Mutating a minibinder against a Bacillaceae monooxygenase

The target was an antibiotic biosynthesis monooxygenase from Bacillaceae.

Target sequence: MNVYMTTGTFDFLKKIENKYPGEMVMMVNQNGALLLHETAGKTVFSAPRRYEAIEAIGEIPNEGFAIMNNIPVTEEGRPLFEHQMKGKGVVLKNVSGLIALRVLRPLTSNTYIIMSVWENETDYEKWQSSPANFLADHQNTISSGQQKIFESAPYTSEYMITE

Starting binder sequence: HIFLAAALAGSGKNPIFRILRLYRELRRLRREEGISGAEAARELRRFVNIARKNGDEIDQATYELMEYYVKRFERLD

The two are predicted to dock like this:
């Protein structure tokens, strides 16, 4: 499954979304808007960020609280990183408030995205501080001085999904 | 409904998220309690006024988001 993303102003992206009803997900935060397109086909965006979903759990809703964990990975580190991501979806299947999960392999960049969609911010915060939070495992890997899997420090973006 | 807008204007950190939470709640009230689109639109506009009185900066992008959903509510009536 291909996943394409583009960023811009809310008004601009809403015009695109309206041309493809039921195909796009609108996500908004303080920095602007992002339009996400899951499809087997080609992108309709002029300058897309391009991904392949290597793990997918649940359906992305038309409203919710979305987290994107952006994880820059070295070329050499990609096979190990993807191996480590196996089984993380199983841990998340039973997490209260989690609606959807995507592990996104970048096709043109070095940055993986782990996207999770929650019913609300409170359910995400509860998970974030729990033992099931694999973000803590990621930070521990960087801090341990292991083989350089990561190109740079990961970062998190928060969005609300809206129609 | 004035209580709802005031509560949401004083909660949360991010005006964009606060507007979107208010929008979601107003849609719920329309579905479940039958408030009008005009009432929902008025509550959404009131949020911006309350946030400004509380000293919050409301940038152009936040204004455009509010106006988009105001017009959406007005079209539903």
């Amino acid at each position: 499954m291909n996943v394409y993303m583009t960023t811009g102003t809310f008004d601009f992206l809403k015009k695109i979304e309206n041309k493809y009803p039921g195909e796009m997900v609108m996500m908004v935060n303080q920095n602007g808007a992002l339009l996400l397109h899951e499809t087997a086909g080609k992108t309709v965006f002029s300058a897309p960020r391009r991904y392949e979903a290597i793990e997918a759990i649940g359906e992305i809703p038309n409203e919710g609280f979305a987290i994107m964990n952006n994880i820059p990975v070295t070329e050499e580190g990609r096979p190990l990183f993807e191996h480590q991501m196996k089984g993380k979806g199983v841990v998340l299947k039973n997490v209260s408030g989690l609606i959807a999960l995507r592990v996104l392999r970048p096709l043109t960049s070095n940055t993986y995205i782990i996207m999770s969609v929650w019913e609300n911010e409170t359910d995400y915060e509860k998970w974030q501080s729990s033992p099931a939070n694999f973000l803590a495992d990621h930070q521990n890997t960087i801090s341990s001085g292991q083989q350089k899997i990561f190109e740079s420090a990961p970062y998190t973006s928060e969005y609300m999904i809206t129609e | 409904h004035i209580f709802l807008a005031a509560a949401l204007a004083g909660s949360g950190k991010n005006p964009i998220f606060r507007i979107l939470r208010l929008y979601r709640e107003l849609r719920r009230l329309r579905r479940e309690e039958g408030i009008s689109g005009a009432e929902a639109a008025r509550e959404l506009r009131r949020f911006v006024n309350i946030a400004r009185k509380n000293g919050d900066e409301i940038d152009q992008a936040t204004y455009e988001l509010m106006e988009y959903y105001v017009k959406r509510f007005e079209r539903l009536d």

All structures and binding effects described here came from computation rather than measurement.

In the first round, alanine in place of the binder's Leu20 weakened predicted binding. From helix 2, leucine had rested against the target's Val28, Met160 and Thr162, whereas alanine reached only Met160. A lone methyl group may have been too small to cover even that residue well.

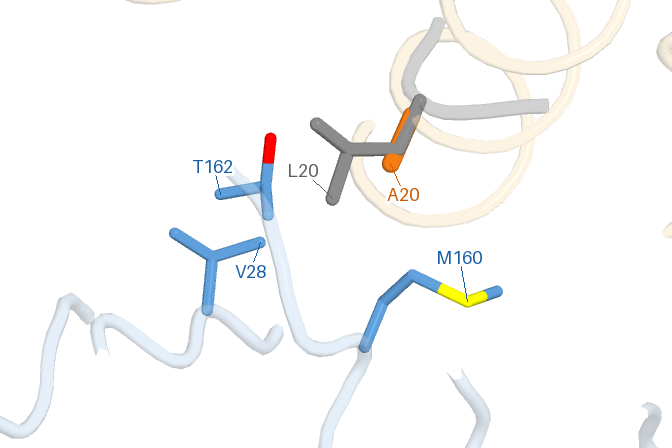
Alanine in place of Leu20 near target Val28, Met160 and Thr162, with the old side chain gray, the new one orange and target residues blue. In every panel, a dashed line is a polar contact in that particular model; only those that persist from model to model count as bonds in the text.

The second round, with leucine in place of Arg27 in helix 2 and aspartate in place of Glu64 in helix 4, brought a large loss in computed affinity. Arg27 had formed salt bridges with the target's Glu63 and Glu163, while Glu64 had lain near its Asp11. The variant could not be placed reliably on the target. Removing the positive charge was a plausible cause, though neither mutation was tested alone.

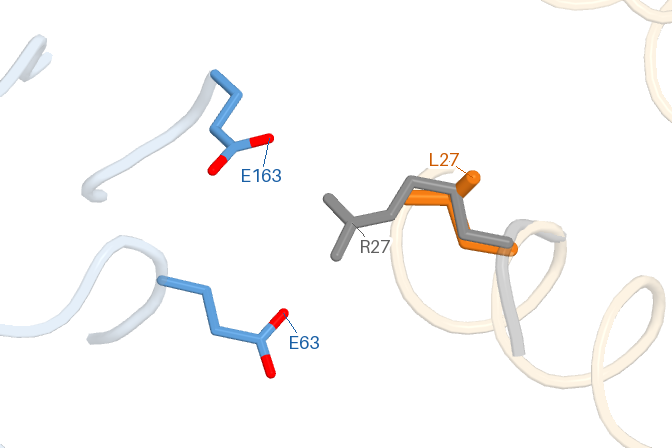
Leucine in place of Arg27, with target Glu63 and Glu163.

In round three, histidine in place of Phe17 was predicted to make the binder stick far less tightly. This helix 2 phenylalanine had lain against the target's Asn29, Phe65, Glu158, Tyr159 and Met160. No dependable bound arrangement emerged with histidine, suggesting that a smaller, polar ring suited the patch poorly.

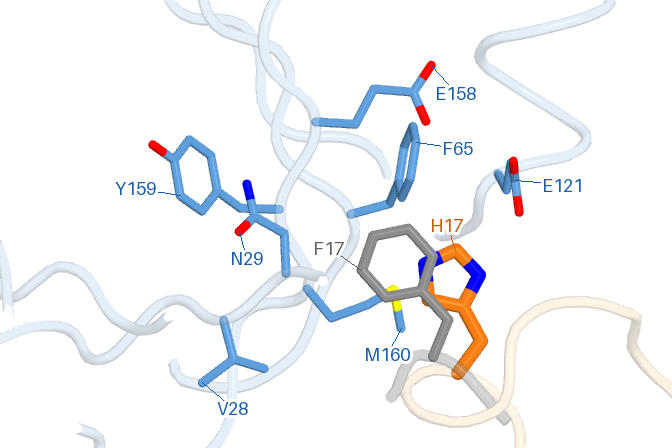
Histidine in place of Phe17, with target residues including Asn29, Phe65, Tyr159 and Met160.

With methionine in place of Arg21 and glutamate in place of Arg24 in round four, recognition of the target was expected to deteriorate sharply. These helix 2 arginines had paired with the target's Glu121 and Glu63, respectively. The variant's position was uncertain, but together the mutations removed two positive charges and probably set acid against acid.

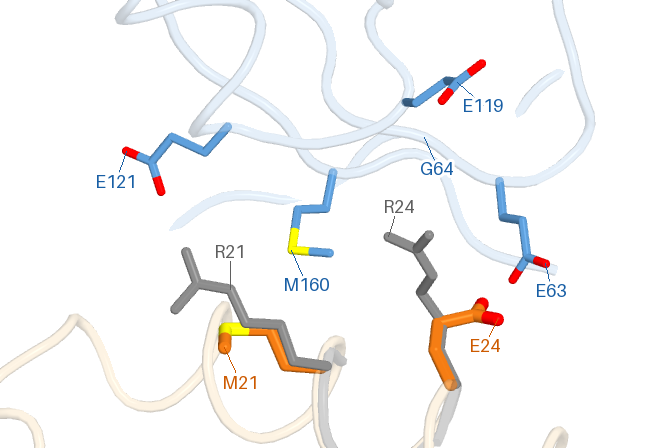
Methionine in place of Arg21 and glutamate in place of Arg24, overlaid on the parent's pose near target Glu63 and Glu121.

In round five, valine in place of Leu20 and lysine in place of Arg27 strengthened predicted binding. Lysine preserved the salt bridges to the target's Glu63 and Glu163. Valine, like alanine, touched only the target's Met160, though with more nonpolar bulk. Elsewhere, packing against target Gln30 disappeared, as did a potentially repulsive approach of binder Arg72 to target Lys14. The contacts did not clearly explain the gain. This variant replaced the starting design as the parent.

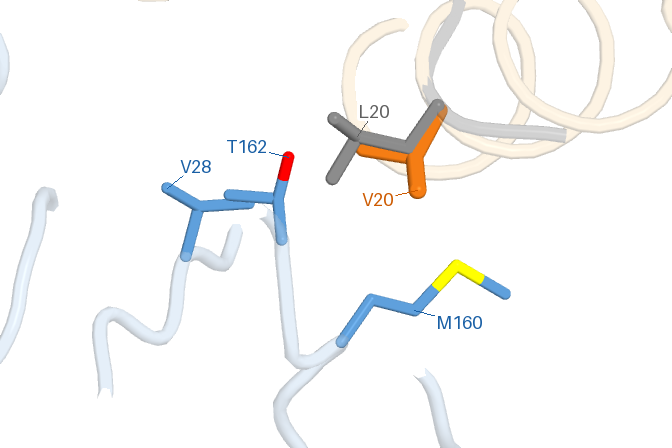
Valine in place of Leu20, with target Val28, Met160 and Thr162.

Round six, with proline in place of Asn14 and histidine in place of Tyr68, gave a gain in computed affinity. In the loop, proline only grazed the target's Gln30, to which asparagine had hydrogen bonded. In helix 4, histidine kept tyrosine's contacts with the target's Phe10 and Lys14 and added a hydrogen bond to its Glu163 backbone. Binder Lys13 also gained salt bridges to target Glu121 and Glu125, and binder Glu64 bonded to the target's Phe10 backbone. These polar links may have supplied the gain, and both mutations were carried forward.

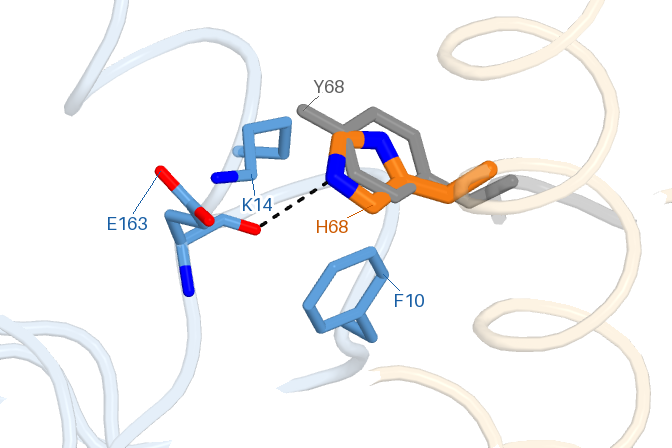
Histidine in place of Tyr68, with target Phe10, Lys14 and Glu163.

In round seven, threonine in place of Pro14 and tyrosine in place of Lys27 made the modelled binder hold less tightly. Threonine settled against the target's Gln30, but tyrosine found no lasting partner. The salt bridges to target Glu63 and Glu163 vanished, along with hydrogen bonds from binder Tyr23 and Glu64. Loss of the charge at position 27 was again a likely contributor.

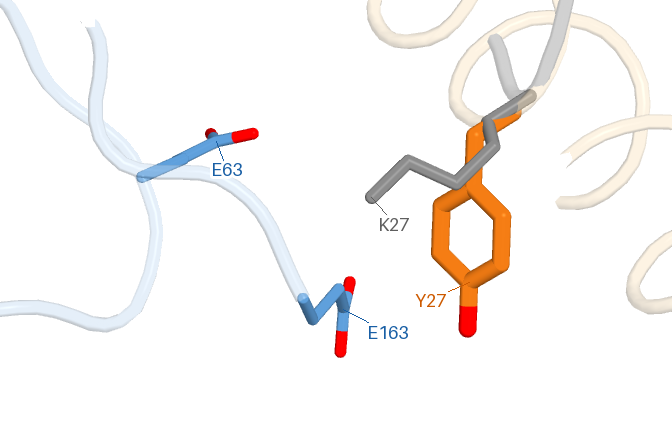
Tyrosine in place of Lys27, with target Glu63 and Glu163.

With histidine in place of Tyr69 in round eight, recognition was predicted to deteriorate greatly. Histidine retained this helix 4 position's hydrogen bond to the target's Thr162. However, binder Tyr23 lost its bond to target Glu163, and binder Leu65 lost contact with target Val28. The larger tyrosine ring may have helped to organize its surroundings.

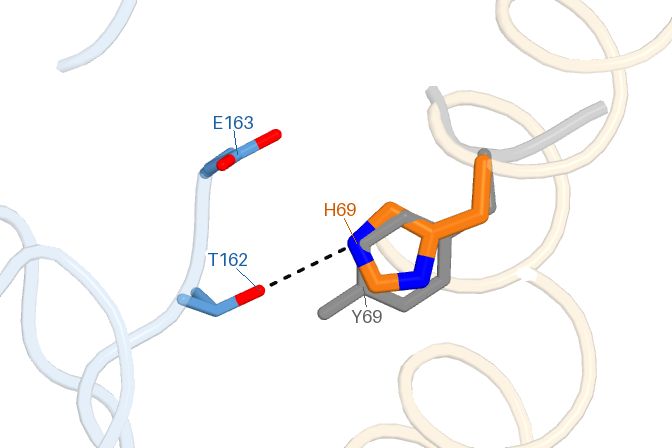
Histidine in place of Tyr69, with target Thr162 and Glu163.

In round nine, arginine in place of Lys27 and leucine in place of Tyr69 weakened predicted binding. Arginine made the same salt bridges as lysine. Leucine, lacking a hydroxyl, gave up the hydrogen bond and merely brushed the target's Thr162 and Glu163, which made it the likelier cause.

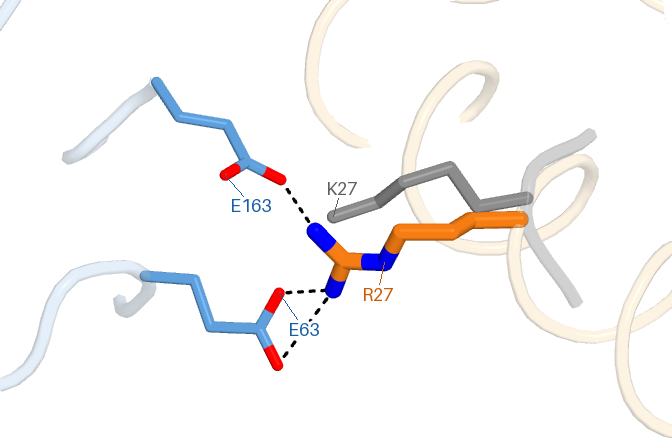
Arginine in place of Lys27, with target Glu63 and Glu163.

The tenth round, with leucine in place of both Ile16 and Phe17, produced a large loss in computed affinity. Leu16 still lay against the target's Val28 and Asn29. Leu17 scarcely reached its Met160 and abandoned Asn29, Glu158 and Tyr159. Hydrophobicity alone apparently could not substitute for a broad aromatic ring.

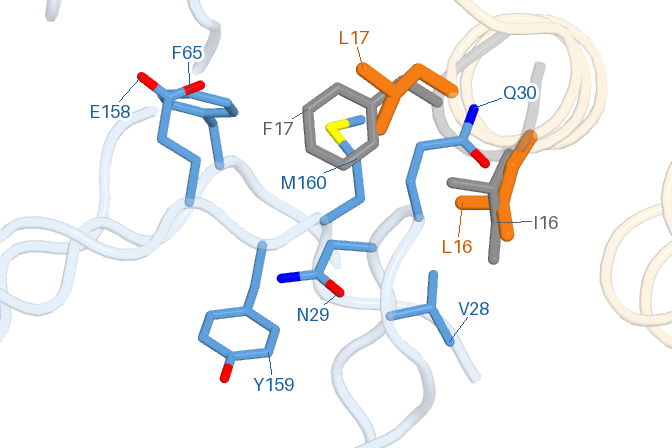
Leucine in place of Ile16 and Phe17, with target residues including Val28, Asn29, Tyr159 and Met160.

In round eleven, methionine in place of Glu64 and lysine in place of Arg72 were predicted to loosen the binder's hold. Methionine removed a negative charge beside the target's Asp11 but sacrificed hydrogen bonds to its Phe10 and Asp11 backbone. Farther along helix 4, lysine touched target Glu163 without arginine's salt bridge. The lost bonds seemingly outweighed any relief from repulsion.

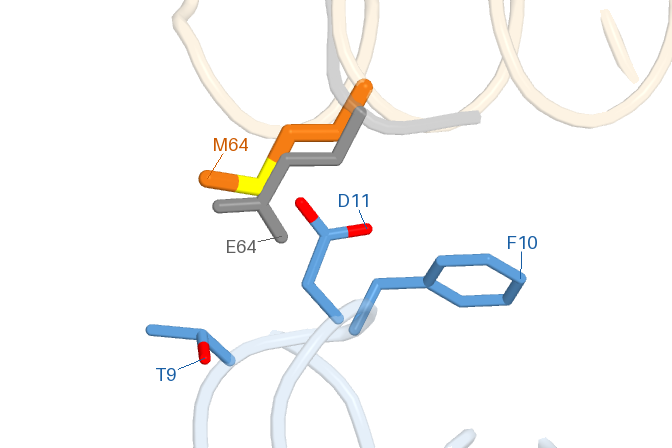
Methionine in place of Glu64, with target Thr9, Phe10 and Asp11.

With asparagine in place of Ala61 in round twelve, recognition was expected to improve. Alanine, in helix 4, had made no consistent contact, whereas the longer amide side chain hydrogen bonded to the target's Phe10 backbone. That bond probably accounted for the gain, which came although binder Lys13 parted from target Glu125 and binder Leu65 from target Val28. The variant became the parent.

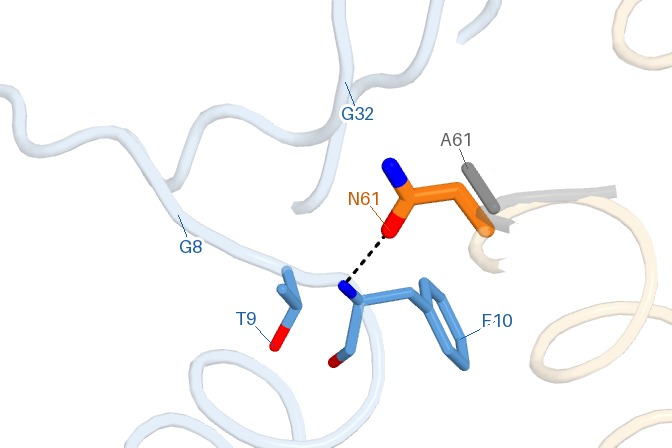
Asparagine in place of Ala61, with target Gly8, Thr9, Phe10 and Gly32.

In round thirteen, histidine in place of Tyr69, now tried on this parent, weakened predicted binding. As before, the bond to target Thr162 survived while that between binder Tyr23 and target Glu163 broke. A new contact between binder Val20 and target Thr162, also present in round eight, evidently did not compensate.

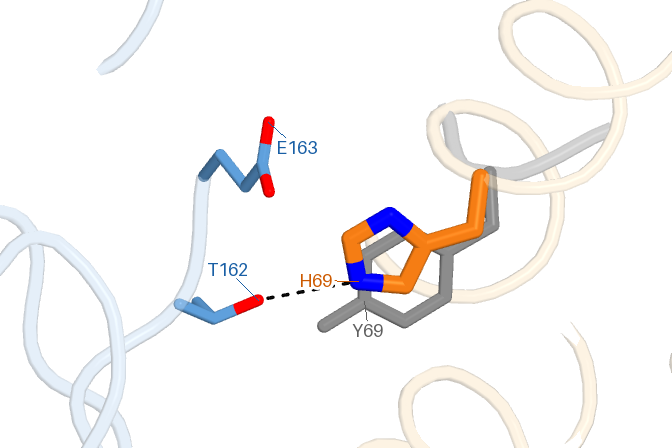
Histidine in place of Tyr69, beside target Thr162 and Glu163.

Round fourteen, with lysine in place of Arg21 and valine in place of Leu65, showed essentially no change in computed affinity. Lysine still paired with the target's Glu121 and leaned on its Met160, and valine, in helix 4, still met its Phe10. Conserving charge and nonpolar character appeared sufficient, but the parent was retained.

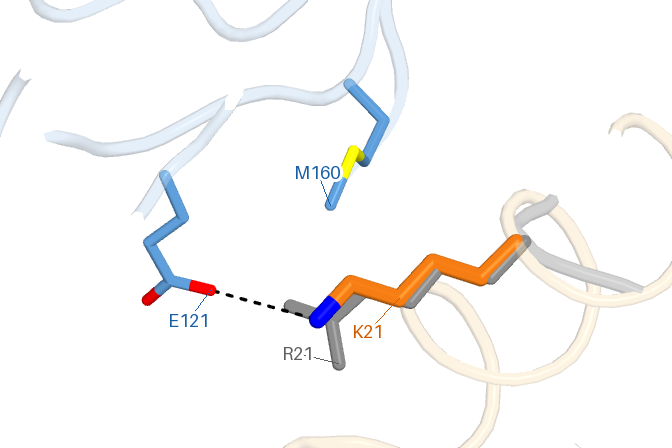
Lysine in place of Arg21, with target Glu121 and Met160.

In round fifteen, threonine in place of Val20 and proline in place of Arg21 made the modelled binder stick less tightly. Both touched the target's Met160, but position 21 lost its salt bridge to target Glu121, and binder Arg24 lost its hydrogen bonds to the target backbone at Gly64 and Ile161. Proline may also have distorted helix 2. New contacts from binder Lys13, Ile16 and Phe17 did not make up the difference.

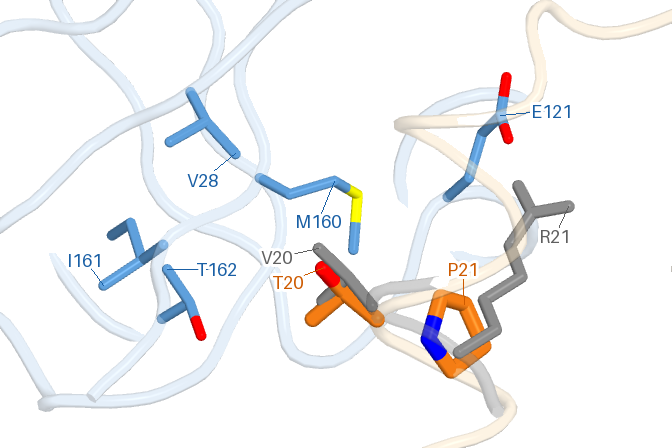
Threonine in place of Val20 and proline in place of Arg21, with target residues including Glu121, Met160 and Ile161.

With glutamate in place of Lys13 and arginine in place of Val20 in round sixteen, recognition was predicted to deteriorate. In the loop, Glu13 turned a salt bridge with the target's Glu121 into a meeting of like charges. Arg20 stayed against target Met160 and bonded to the Ile161 backbone, but binder Arg24 again lost its backbone bonds, perhaps through competition. Either mutation could have been responsible.

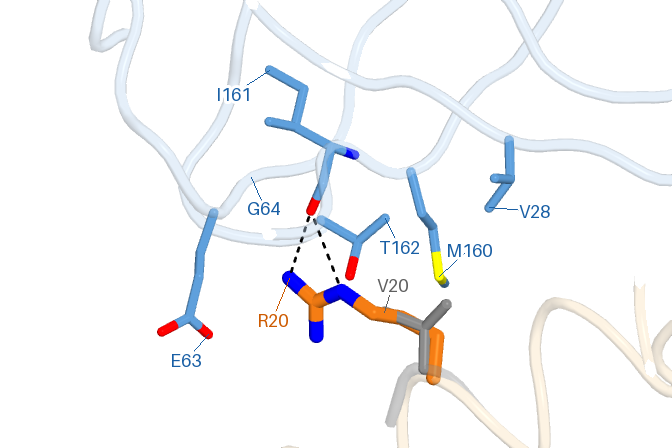
Arginine in place of Val20, with target residues including Gly64, Met160 and Ile161.

The best design was therefore that of round twelve, carrying Pro14, Val20, Lys27, Asn61 and His68. Its interface was modelled with confidence, and its predicted binding was far better than that of the starting design.

Final binder sequence: HIFLAAALAGSGKPPIFRIVRLYRELKRLRREEGISGAEAARELRRFVNIARKNGDEIDQNTYELMEHYVKRFERLD

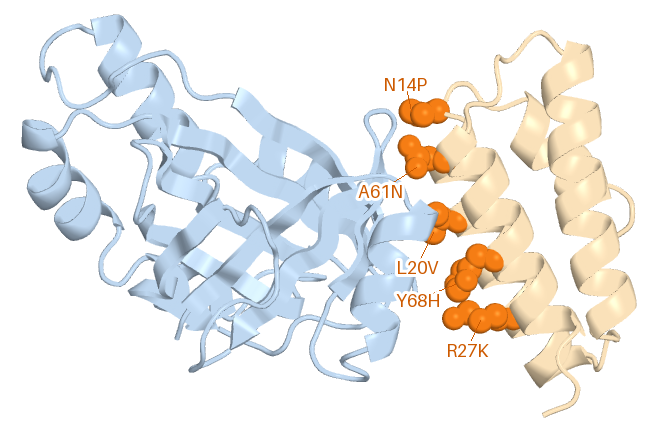
The final complex, with the target pale blue, the binder pale orange and side chains that differ from the start as orange spheres.

Overall, the predictions favored a nonpolar center flanked by positive charge. On binder helix 2, this meant phenylalanine at 17 and aliphatic side chains at 16 and 20, facing the target strands around Val28 and Met160. Basic residues at 13, 21 and 27 matched the target's Glu121, Glu63 and Glu163, while Arg24 bonded to its backbone. On helix 4, the favored side chains were Asn61, Glu64 and His68 for hydrogen bonds to the target backbone, leucine or valine at 65 against target Phe10, and Tyr69 and Arg72 for target Thr162 and Glu163.

The predictions disfavored histidine at binder position 17 or 69 and alanine at 20. On the less direct evidence of paired mutations, they also argued against leucine at 17 or 69, proline at 21, giving up the bonds of Glu64 and Arg72, and neutralizing or reversing the charges that faced the target's glutamates.